Designing a small binder for exposed strands on an Actinomycetota protein

An exposed β-strand poses a double chemical problem. Its backbone amides and carbonyls need hydrogen-bond partners to replace the water a binder displaces, while the side chains around it need a surface of matching shape and polarity. The site considered here combines strands with neighboring loops and helices, and belongs to an unannotated protein from Actinomycetota, possibly as one domain of it. All structures and outcomes below are computed, and none rests on a binding measurement.

Target sequence: MRRVLRQDPDVILVGEMRDEETVSTALSAAETGHLVLSTVHTVDAPETVNRLIDFFPPHMHQQVRAMLAGTVRGIISQRLVPDTAGGRVAAVEVLRMTGRVRDMILDPQQTGRLPEVIADGEYYGMQSFDQALLGHVRGGRVTMEAALVAASNPHDFKLLVAADGKRGTTMDDLADAEGRRGAEEESDRTGS

Starting binder, 64 residues: MKILIFLFNPKKPKKNSKLLEKIEDEIFEAAIKAFKKGLDFSVTVRFEDGEPKINFKFKNPLKQ

Co-folded model of the target and the binder:
Amino acid sequence: MRRVLRQDPDVILVGEMRDEETVSTALSAAETGHLVLSTVHTVDAPETVNRLIDFFPPHMHQQVRAMLAGTVRGIISQRLVPDTAGGRVAAVEVLRMTGRVRDMILDPQQTGRLPEVIADGEYYGMQSFDQALLGHVRGGRVTMEAALVAASNPHDFKLLVAADGKRGTTMDDLADAEGRRGAEEESDRTGS
Amino acid sequence: MKILIFLFNPKKPKKNSKLLEKIEDEIFEAAIKAFKKGLDFSVTVRFEDGEPKINFKFKNPLKQ
């Protein structure tokens, strides 16, 4: 069911976008100066971008990319992952618009690089799922095994863990430390 | 899995553009906080005398 919430003309809440008509309406409203909040049935921010484009016929894709590049402000995505205490913890992906994100959306040959841009964008408040998972593993909240199942790309997650270990530990050393205690990674130092 | 997307063209001048940016930031930060706690949320925005009233509702999707 398509649904558009119309409150004040400046802010529009759109229900889940499921077709070209609804996406076209949301993008047009954003282009004319409205703040539009909506959802899409996808798994992360890069797939959301591709899905929104794919609702349109191929001859419109360049125009849709331009509209997205000019209107997307951010995409927040949540996964629930089994934790070490028998419950679940959230891994959150945050994409924020930057010039680099805009360039990746505009160029069909570059859109596949959005995950790298998100992972490199900590300065702008961005975070990938795999970075969130790394934090949970280091904090003892999620096992390495559970993180690998939940990771967007398990191979790349292993590389991410290895790169983190280059700061003075190996992957084996990190696994040993997590096996004994994860409390030492519970620093109150704010990341940036 | 939950996805929330924010769309806004900041190059279109409106007399309330700074208000819209503030509303965007407030909702964006609230959504991040809720999602990090494993919650789902919904938002309602109303305007009274030109001032936004933003109401958040939070749900725990982990309940049976």
């Amino acid at each position: 069911m398509r649904r558009v919430l119309r409150q004040d003309p400046d802010v529009i809440l759109v229900g889940e976008m499921r077709d070209e008509e609804t996406v076209s309406t949301a993008l047009s409203a954003a282009e004319t100066g409205h703040l539009v909040l909506s959802t899409v049935h996808t798994v992360d921010a890069p797939e959301t971008v591709n899905r929104l484009i794919d609702f349109f016929p191929p001859h419109m894709h360049q125009q849709v990319r331009a509209m997205l590049a000019g209107t997307v402000r951010g995409i927040i995505s949540q996964r629930l992952v089994p934790d070490t205490a028998g419950g679940r913890v959230a891994a959150v992906e945050v994409l924020r618009m930057t010039g680099r994100v805009r360039d990746m959306i505009l160029d069909p040959q570059q859109t596949g690089r959005l995950p790298e841009v998100i992972a490199d964008g900590e300065y702008y408040g961005m975070q990938s799922f795999d970075q969130a998972l790394l934090g949970h593993v280091r904090g003892g909240r999620v096992t390495m095994e559970a993180a690998l199942v939940a990771a967007s790309n398990p191979h790349d997650f292993k590389l991410l863990v290895a790169a983190d270990g280059k700061r003075g530990t190996t992957m084996d050393d990190l696994a040993d430390a997590e096996g004994r205690r994860g409390a030492e990674e519970e620093s109150d130092r704010t990341g940036s | 899995m939950k996805i929330l997307i924010f769309l806004f063209n900041p190059k279109k001048p409106k007399k309330n553009s700074k208000l819209l940016e503030k509303i965007e930031d407030e909702i964006f930060e609230a959504a991040i906080k809720a999602f990090k706690k494993g919650l789902d949320f919904s938002v309602t925005v109303r305007f009274e005398d030109g001032e936004p009233k933003i109401n958040f509702k939070f749900k725990n999707p982990l309940k049976q």

In the starting model, the binder's first strand forms backbone hydrogen bonds with target Val36 and Ser38 on one side and with the stretch from Arg73 to Gln78 on the other. A binder helix lies across target Leu35, Leu37, Ile76, Val92 and Val94, and a second strand and the tail add peripheral contacts. Substitutions always refer to the binder. Each candidate is made from, and compared with, the best design so far, which at first is the starting design.

1. The candidate E24D/E29L/P61N is expected to be a weaker binder and is set aside. On the helix, the shorter Asp24 still touches target Leu35 but loses the packing and salt bridge that Glu24 makes with target Arg73. Leu29 gives up the salt bridge to target Arg96. In the tail, Asn61 gains a backbone hydrogen bond to target Arg88. The helix losses may outweigh that gain, but the three effects cannot be separated.

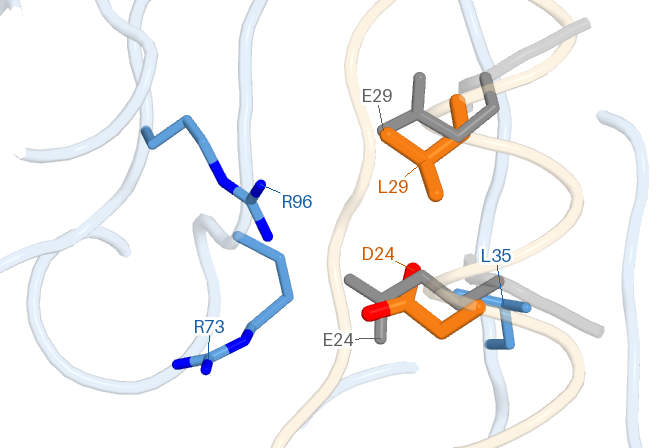
E24D/E29L near target Leu35, Arg73 and Arg96, with old side chains in gray, new ones in orange and target residues in blue. The close-ups each come from a single predicted structure, whose polar contacts are dashed; the description keeps to bonds found in a majority of the models.

2. With F35V, a much weaker binder is expected, and the model no longer places it reliably on the target. The binder's helix residue Phe35 lies against target Ile76, Gln78 and Val92 and makes a backbone hydrogen bond to Gln78. Valine is also hydrophobic, but it is shorter and less suited to a helix, so it probably cannot cover this patch. Phe35 stays.

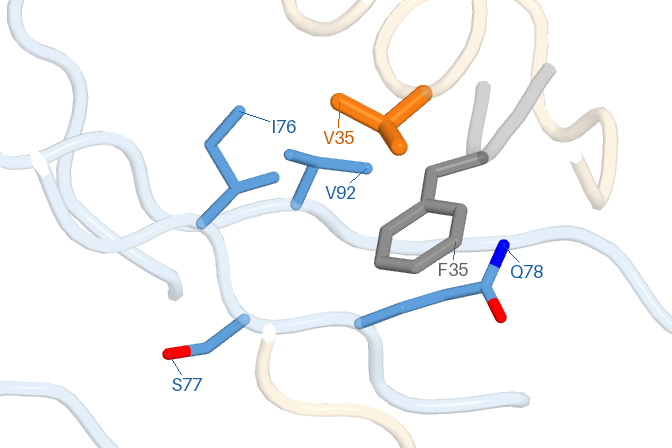
F35V with target Ile76, Ser77, Gln78 and Val92.

3. F8I/E24D/F28H is also expected to bind far more weakly, with no dependable bound arrangement, and is dropped. Binder Phe8, in the loop after the first strand, rests on target Gly33, His34, Leu35 and Arg73. Binder Phe28, on the helix, covers target Gly74, Ile76, Val94 and Arg96. Replacing one ring with a branched chain and the other with a more polar ring plausibly spoils both patches, though the shortening at position 24 may contribute too.

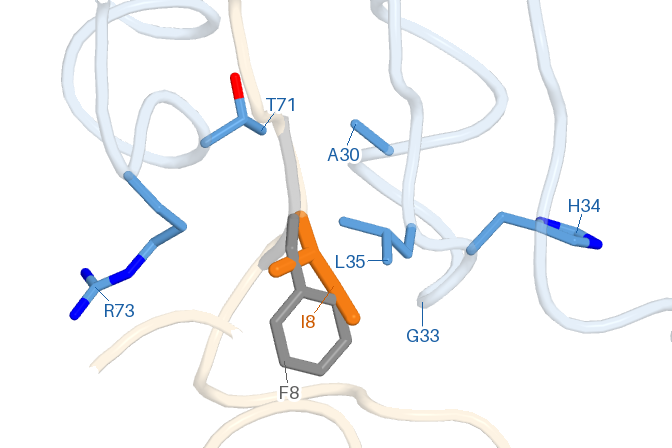
F8I with target Ala30, Gly33, His34, Leu35, Thr71 and Arg73.

4. K2R leaves the expected binding about the same, so Lys2 is retained. This first-strand position bonds to target Gln78 through its backbone, which either residue can do. Arg2 adds packing against Gln78, and binder Val45 now meets target Val11, without evident benefit.

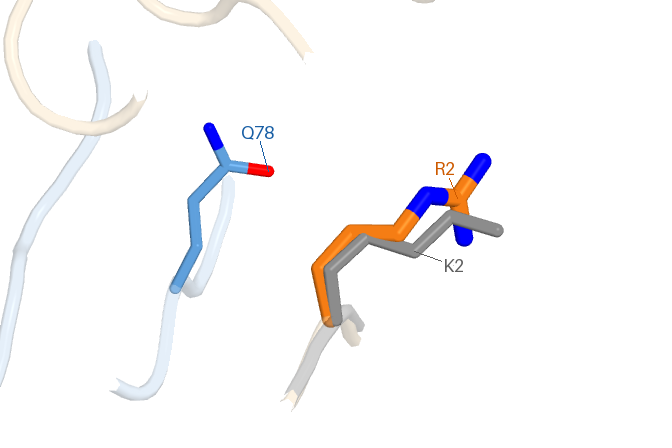
K2R beside target Gln78.

5. K12R/L20K/K36N gives what is expected to be a weaker binder, and is not kept. In the loop, Arg12 only grazes target Glu31, against which Lys12 packs. On the helix, Lys20 loses the contact Leu20 has with target Asp10, while Asn36 preserves contact with target Val92. A new salt bridge from binder Asp25 to target Arg96 apparently does not compensate. Lys20 shows that introducing an opposite charge nearby need not produce an ion pair.

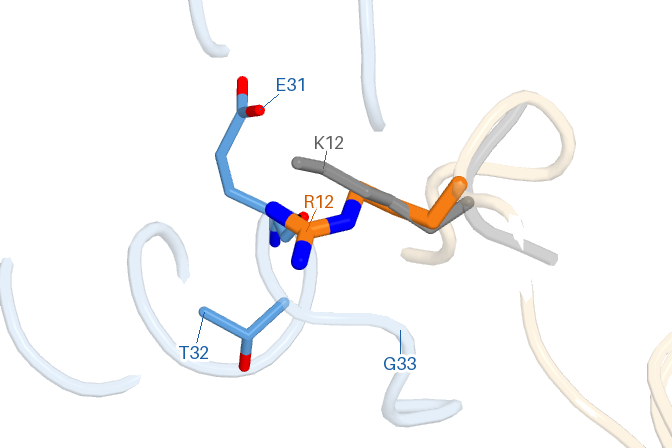
K12R near target Glu31, Thr32 and Gly33.

6. For F8L/V45L/L62R, the expectation is a weaker binder, and the candidate is discarded. Leu8 keeps the target partners of Phe8, and Leu45 on the second strand reaches target Val11. However, Arg62 loses the tail's packing on target Leu80 and Arg88, and binder Lys12 and Lys14 lose theirs on target Glu31 and Gly33. A loosened tail, a shifted loop or both could be responsible.

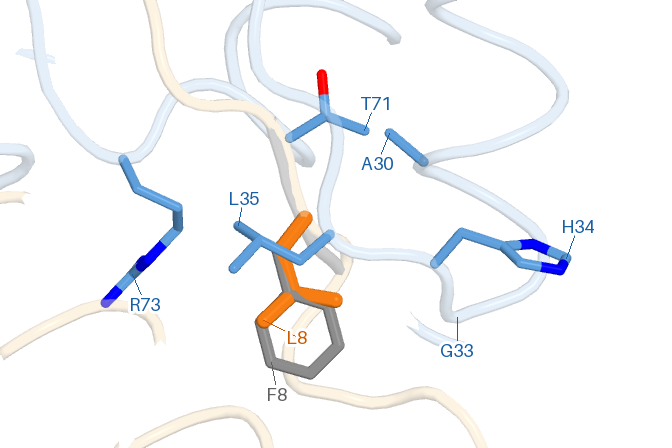
F8L with target Ala30, Gly33, His34, Leu35, Thr71 and Arg73.

7. P61V is expected to be a stronger binder and becomes the best design so far. Where Pro61 only brushes target Leu80, Val61 packs against it and forms a backbone hydrogen bond to target Arg88. Binder Leu62 also gains contact with target Val89. Removing proline frees a backbone NH and relaxes the chain's geometry. Asn61 also makes a backbone bond to Arg88, but valine adds a nonpolar surface that likely suits Leu80.

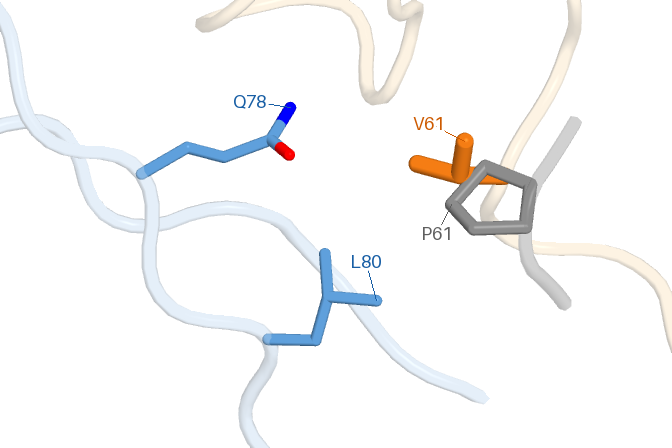
P61V near target Gln78 and Leu80.

8. D25E makes no appreciable difference to the expected binding and is not adopted. Neither acid holds a steady contact with the target from this helix position, so the extra methylene seems to have nothing to offer.

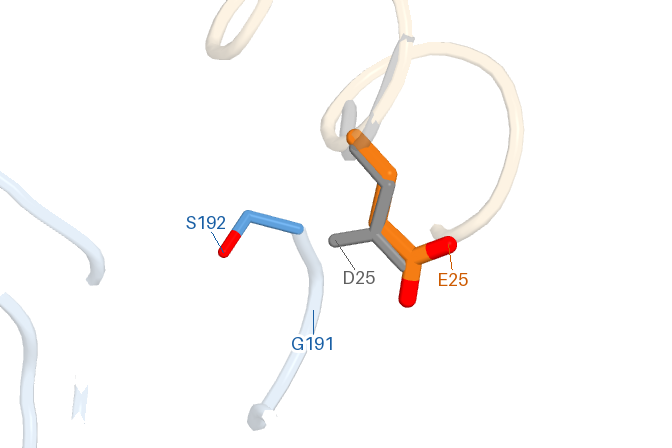
D25E with target Gly191 and Ser192.

9. With E29Q, binding is expected to be about as strong as before, and Glu29 remains. The neutral amide loses the salt bridge to target Arg96, but binder Glu24 and Asp25 take it over. Glu24 leaves target Arg73 in the process, and binder Phe47 loses contact with target Asp8. The helix acids appear able to stand in for one another.

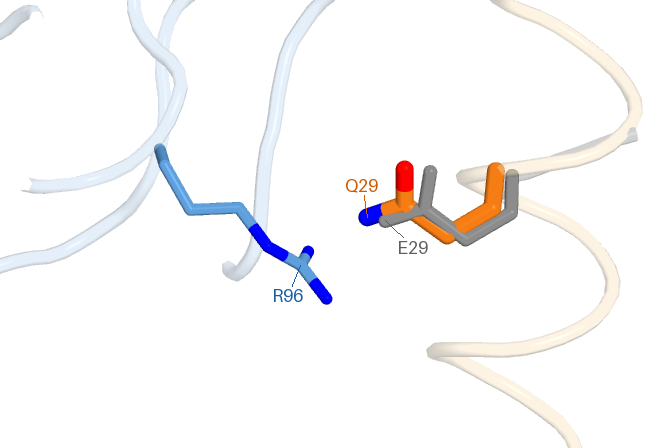
E29Q near target Arg96.

10. A weaker binder is expected from R46S, which is set aside. Arg46, on the second strand, makes only glancing contact with target Gln7, and Ser46 has no steady partner. Binder Glu24 loses its bridge to target Arg73, and binder Phe47 its packing on target Asp8. The same losses are harmless in the previous candidate, so the contacts do not explain this result well.

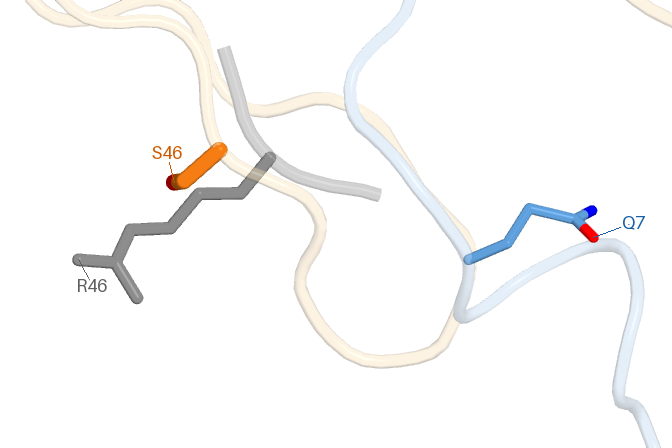
R46S near target Gln7.

11. I32V is expected to be neither a stronger nor a weaker binder, and Ile32 stays. The smaller valine still packs from the helix onto target Ile76 and Val94, suggesting that this position can spare a carbon. The salt bridges shuffle again, with binder Glu24 leaving target Arg73 and joining Asp25 to replace Glu29 at target Arg96.

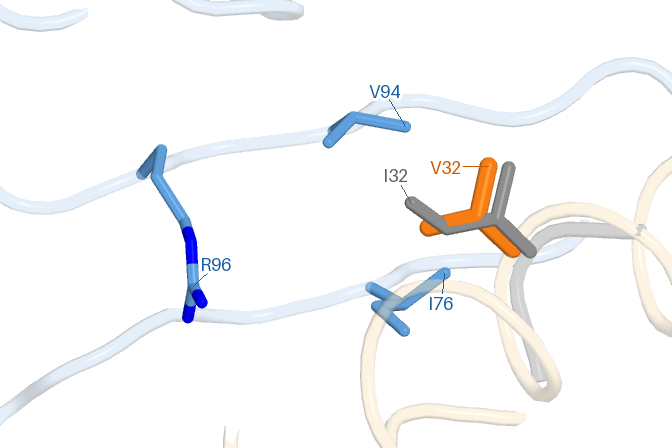
I32V with target Ile76, Val94 and Arg96.

12. The substitution I5T is expected to make a weaker binder and is not carried forward. Thr5 keeps the first strand's backbone bond to target Ser38 but loses the packing of Ile5 against Ser38 and Ile75. Both residues are β-branched and suit a strand, so the likely cost is putting a smaller, polar side chain where a hydrocarbon fits.

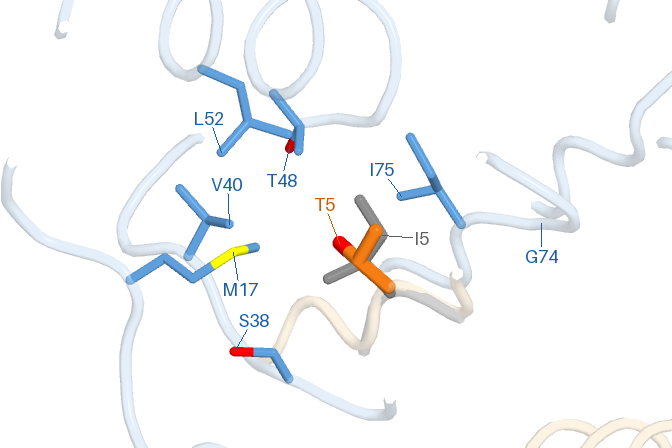
I5T among target Met17, Ser38, Val40, Thr48, Leu52, Gly74 and Ile75.

13. L4M/F41V/R46E yields what is expected to be a stronger binder, and all three substitutions join Val61 in the best design so far. Met4 preserves the backbone bond to target Ile76. On the second strand, Val41 gives up a marginal contact with target Arg2, while Glu46 packs on target Arg6, where a negative charge may be welcome. Binder Phe6 gains packing on target Ile76, and binder Ile23 on target Leu35. No single substitution can be credited.

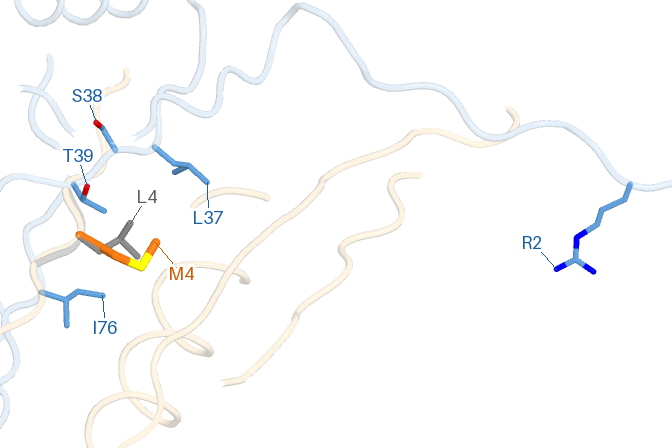
L4M with target Arg2, Leu37, Ser38, Thr39 and Ile76.

14. K12Y/E24D/F35N is expected to be a far weaker binder, one the model cannot position with confidence, and it is dropped. Loop residue Lys12 has only light contact with target Glu31 and Gly33 to lose, whereas Glu24 engages target Leu35 and Arg73. Asn35 offers a small polar amide in place of the ring covering target Ile76 and Val92. Given F35V, loss of that ring is the leading suspect, although it is not isolated here.

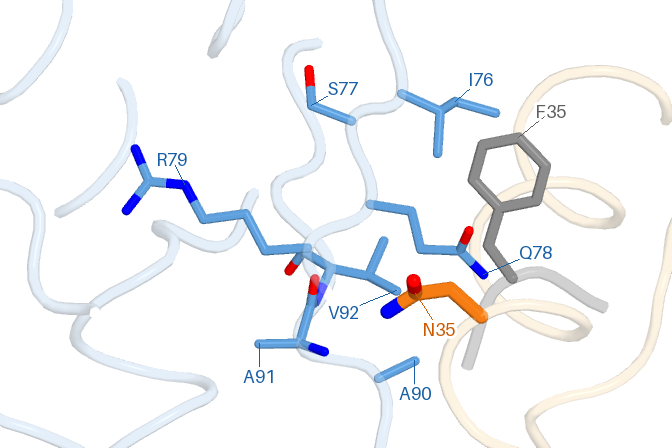
F35N, laid onto the earlier design's pose, with target Ile76, Ser77, Gln78, Arg79, Ala90, Ala91 and Val92.

15. From N9K/K14N/E24L/S42E, a stronger binder is expected, and all four substitutions are kept. In the loop, Lys9 retains the backbone bond to target Ala30, trades the hydrogen bond of Asn9 with target Glu31 for a salt bridge, and adds packing on target Gly70 and Thr71. Asn14 loses the contacts of Lys14 with target Asp10 and Gly33, and position 42 remains without a steady partner. Leu24 packs on target Leu35 and Arg73, while binder Glu21 takes over the salt bridge to Arg73. Position 24 may therefore need reach more than charge, though the gain belongs to the whole set. Binder Phe6 and Lys11 also gain packing, on target Gly74 and Thr32 respectively.

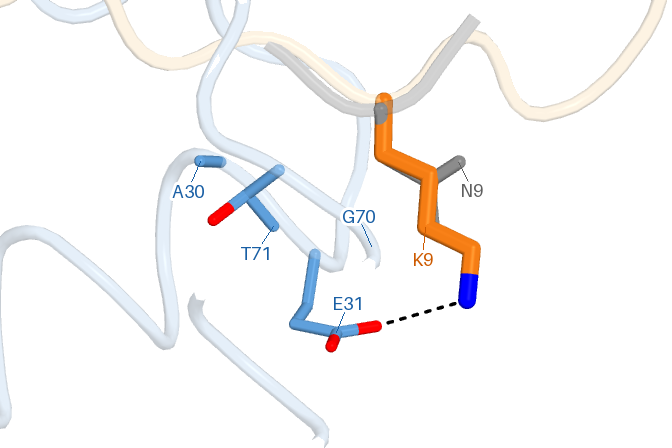
N9K with target Ala30, Glu31, Gly70 and Thr71.

This last candidate is the best overall, combining P61V, L4M/F41V/R46E and N9K/K14N/E24L/S42E. It is expected to be a much stronger binder than the starting design, and its interface is modelled with confidence.

Final binder: MKIMIFLFKPKKPNKNSKLLEKILDEIFEAAIKAFKKGLDVEVTVEFEDGEPKINFKFKNVLKQ

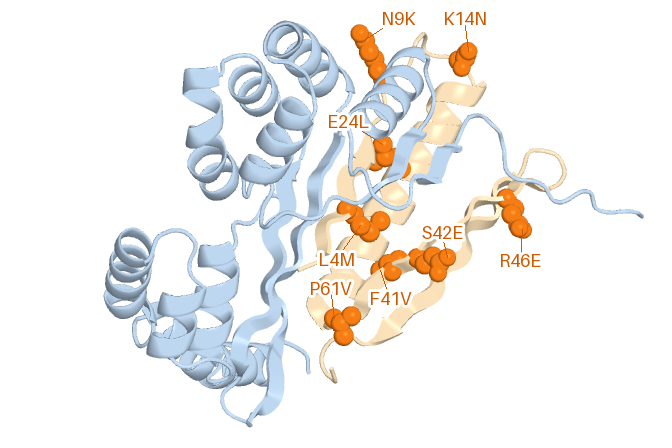
The final complex, with the target in pale blue, the binder in pale orange and side chains that differ from the start as orange spheres.

For this target, the predictions favor a binder strand bonded on both edges, with a nonpolar side chain such as Ile5 against target Ile75. They favor a helix that covers target Ile76 and Val92 with a large ring at position 35, supported by isoleucine or valine at 32. Phe8 and Phe28 seem worth preserving, although neither is tested alone. In the tail, valine at 61 suits target Leu80 and frees the backbone to bond with target Arg88.

At the margins, the favored combinations place lysine at binder position 9 near target Glu31, glutamate at 46 near target Arg6, and leucine at 24 over target Leu35. Acids on the binder helix meet target Arg73 and Arg96, with some freedom in which acid does so. The predictions argue against shrinking Phe35, making position 5 polar or placing serine at 46, and, less certainly, against aspartate at 24 and charged replacements for Leu20 or Leu62.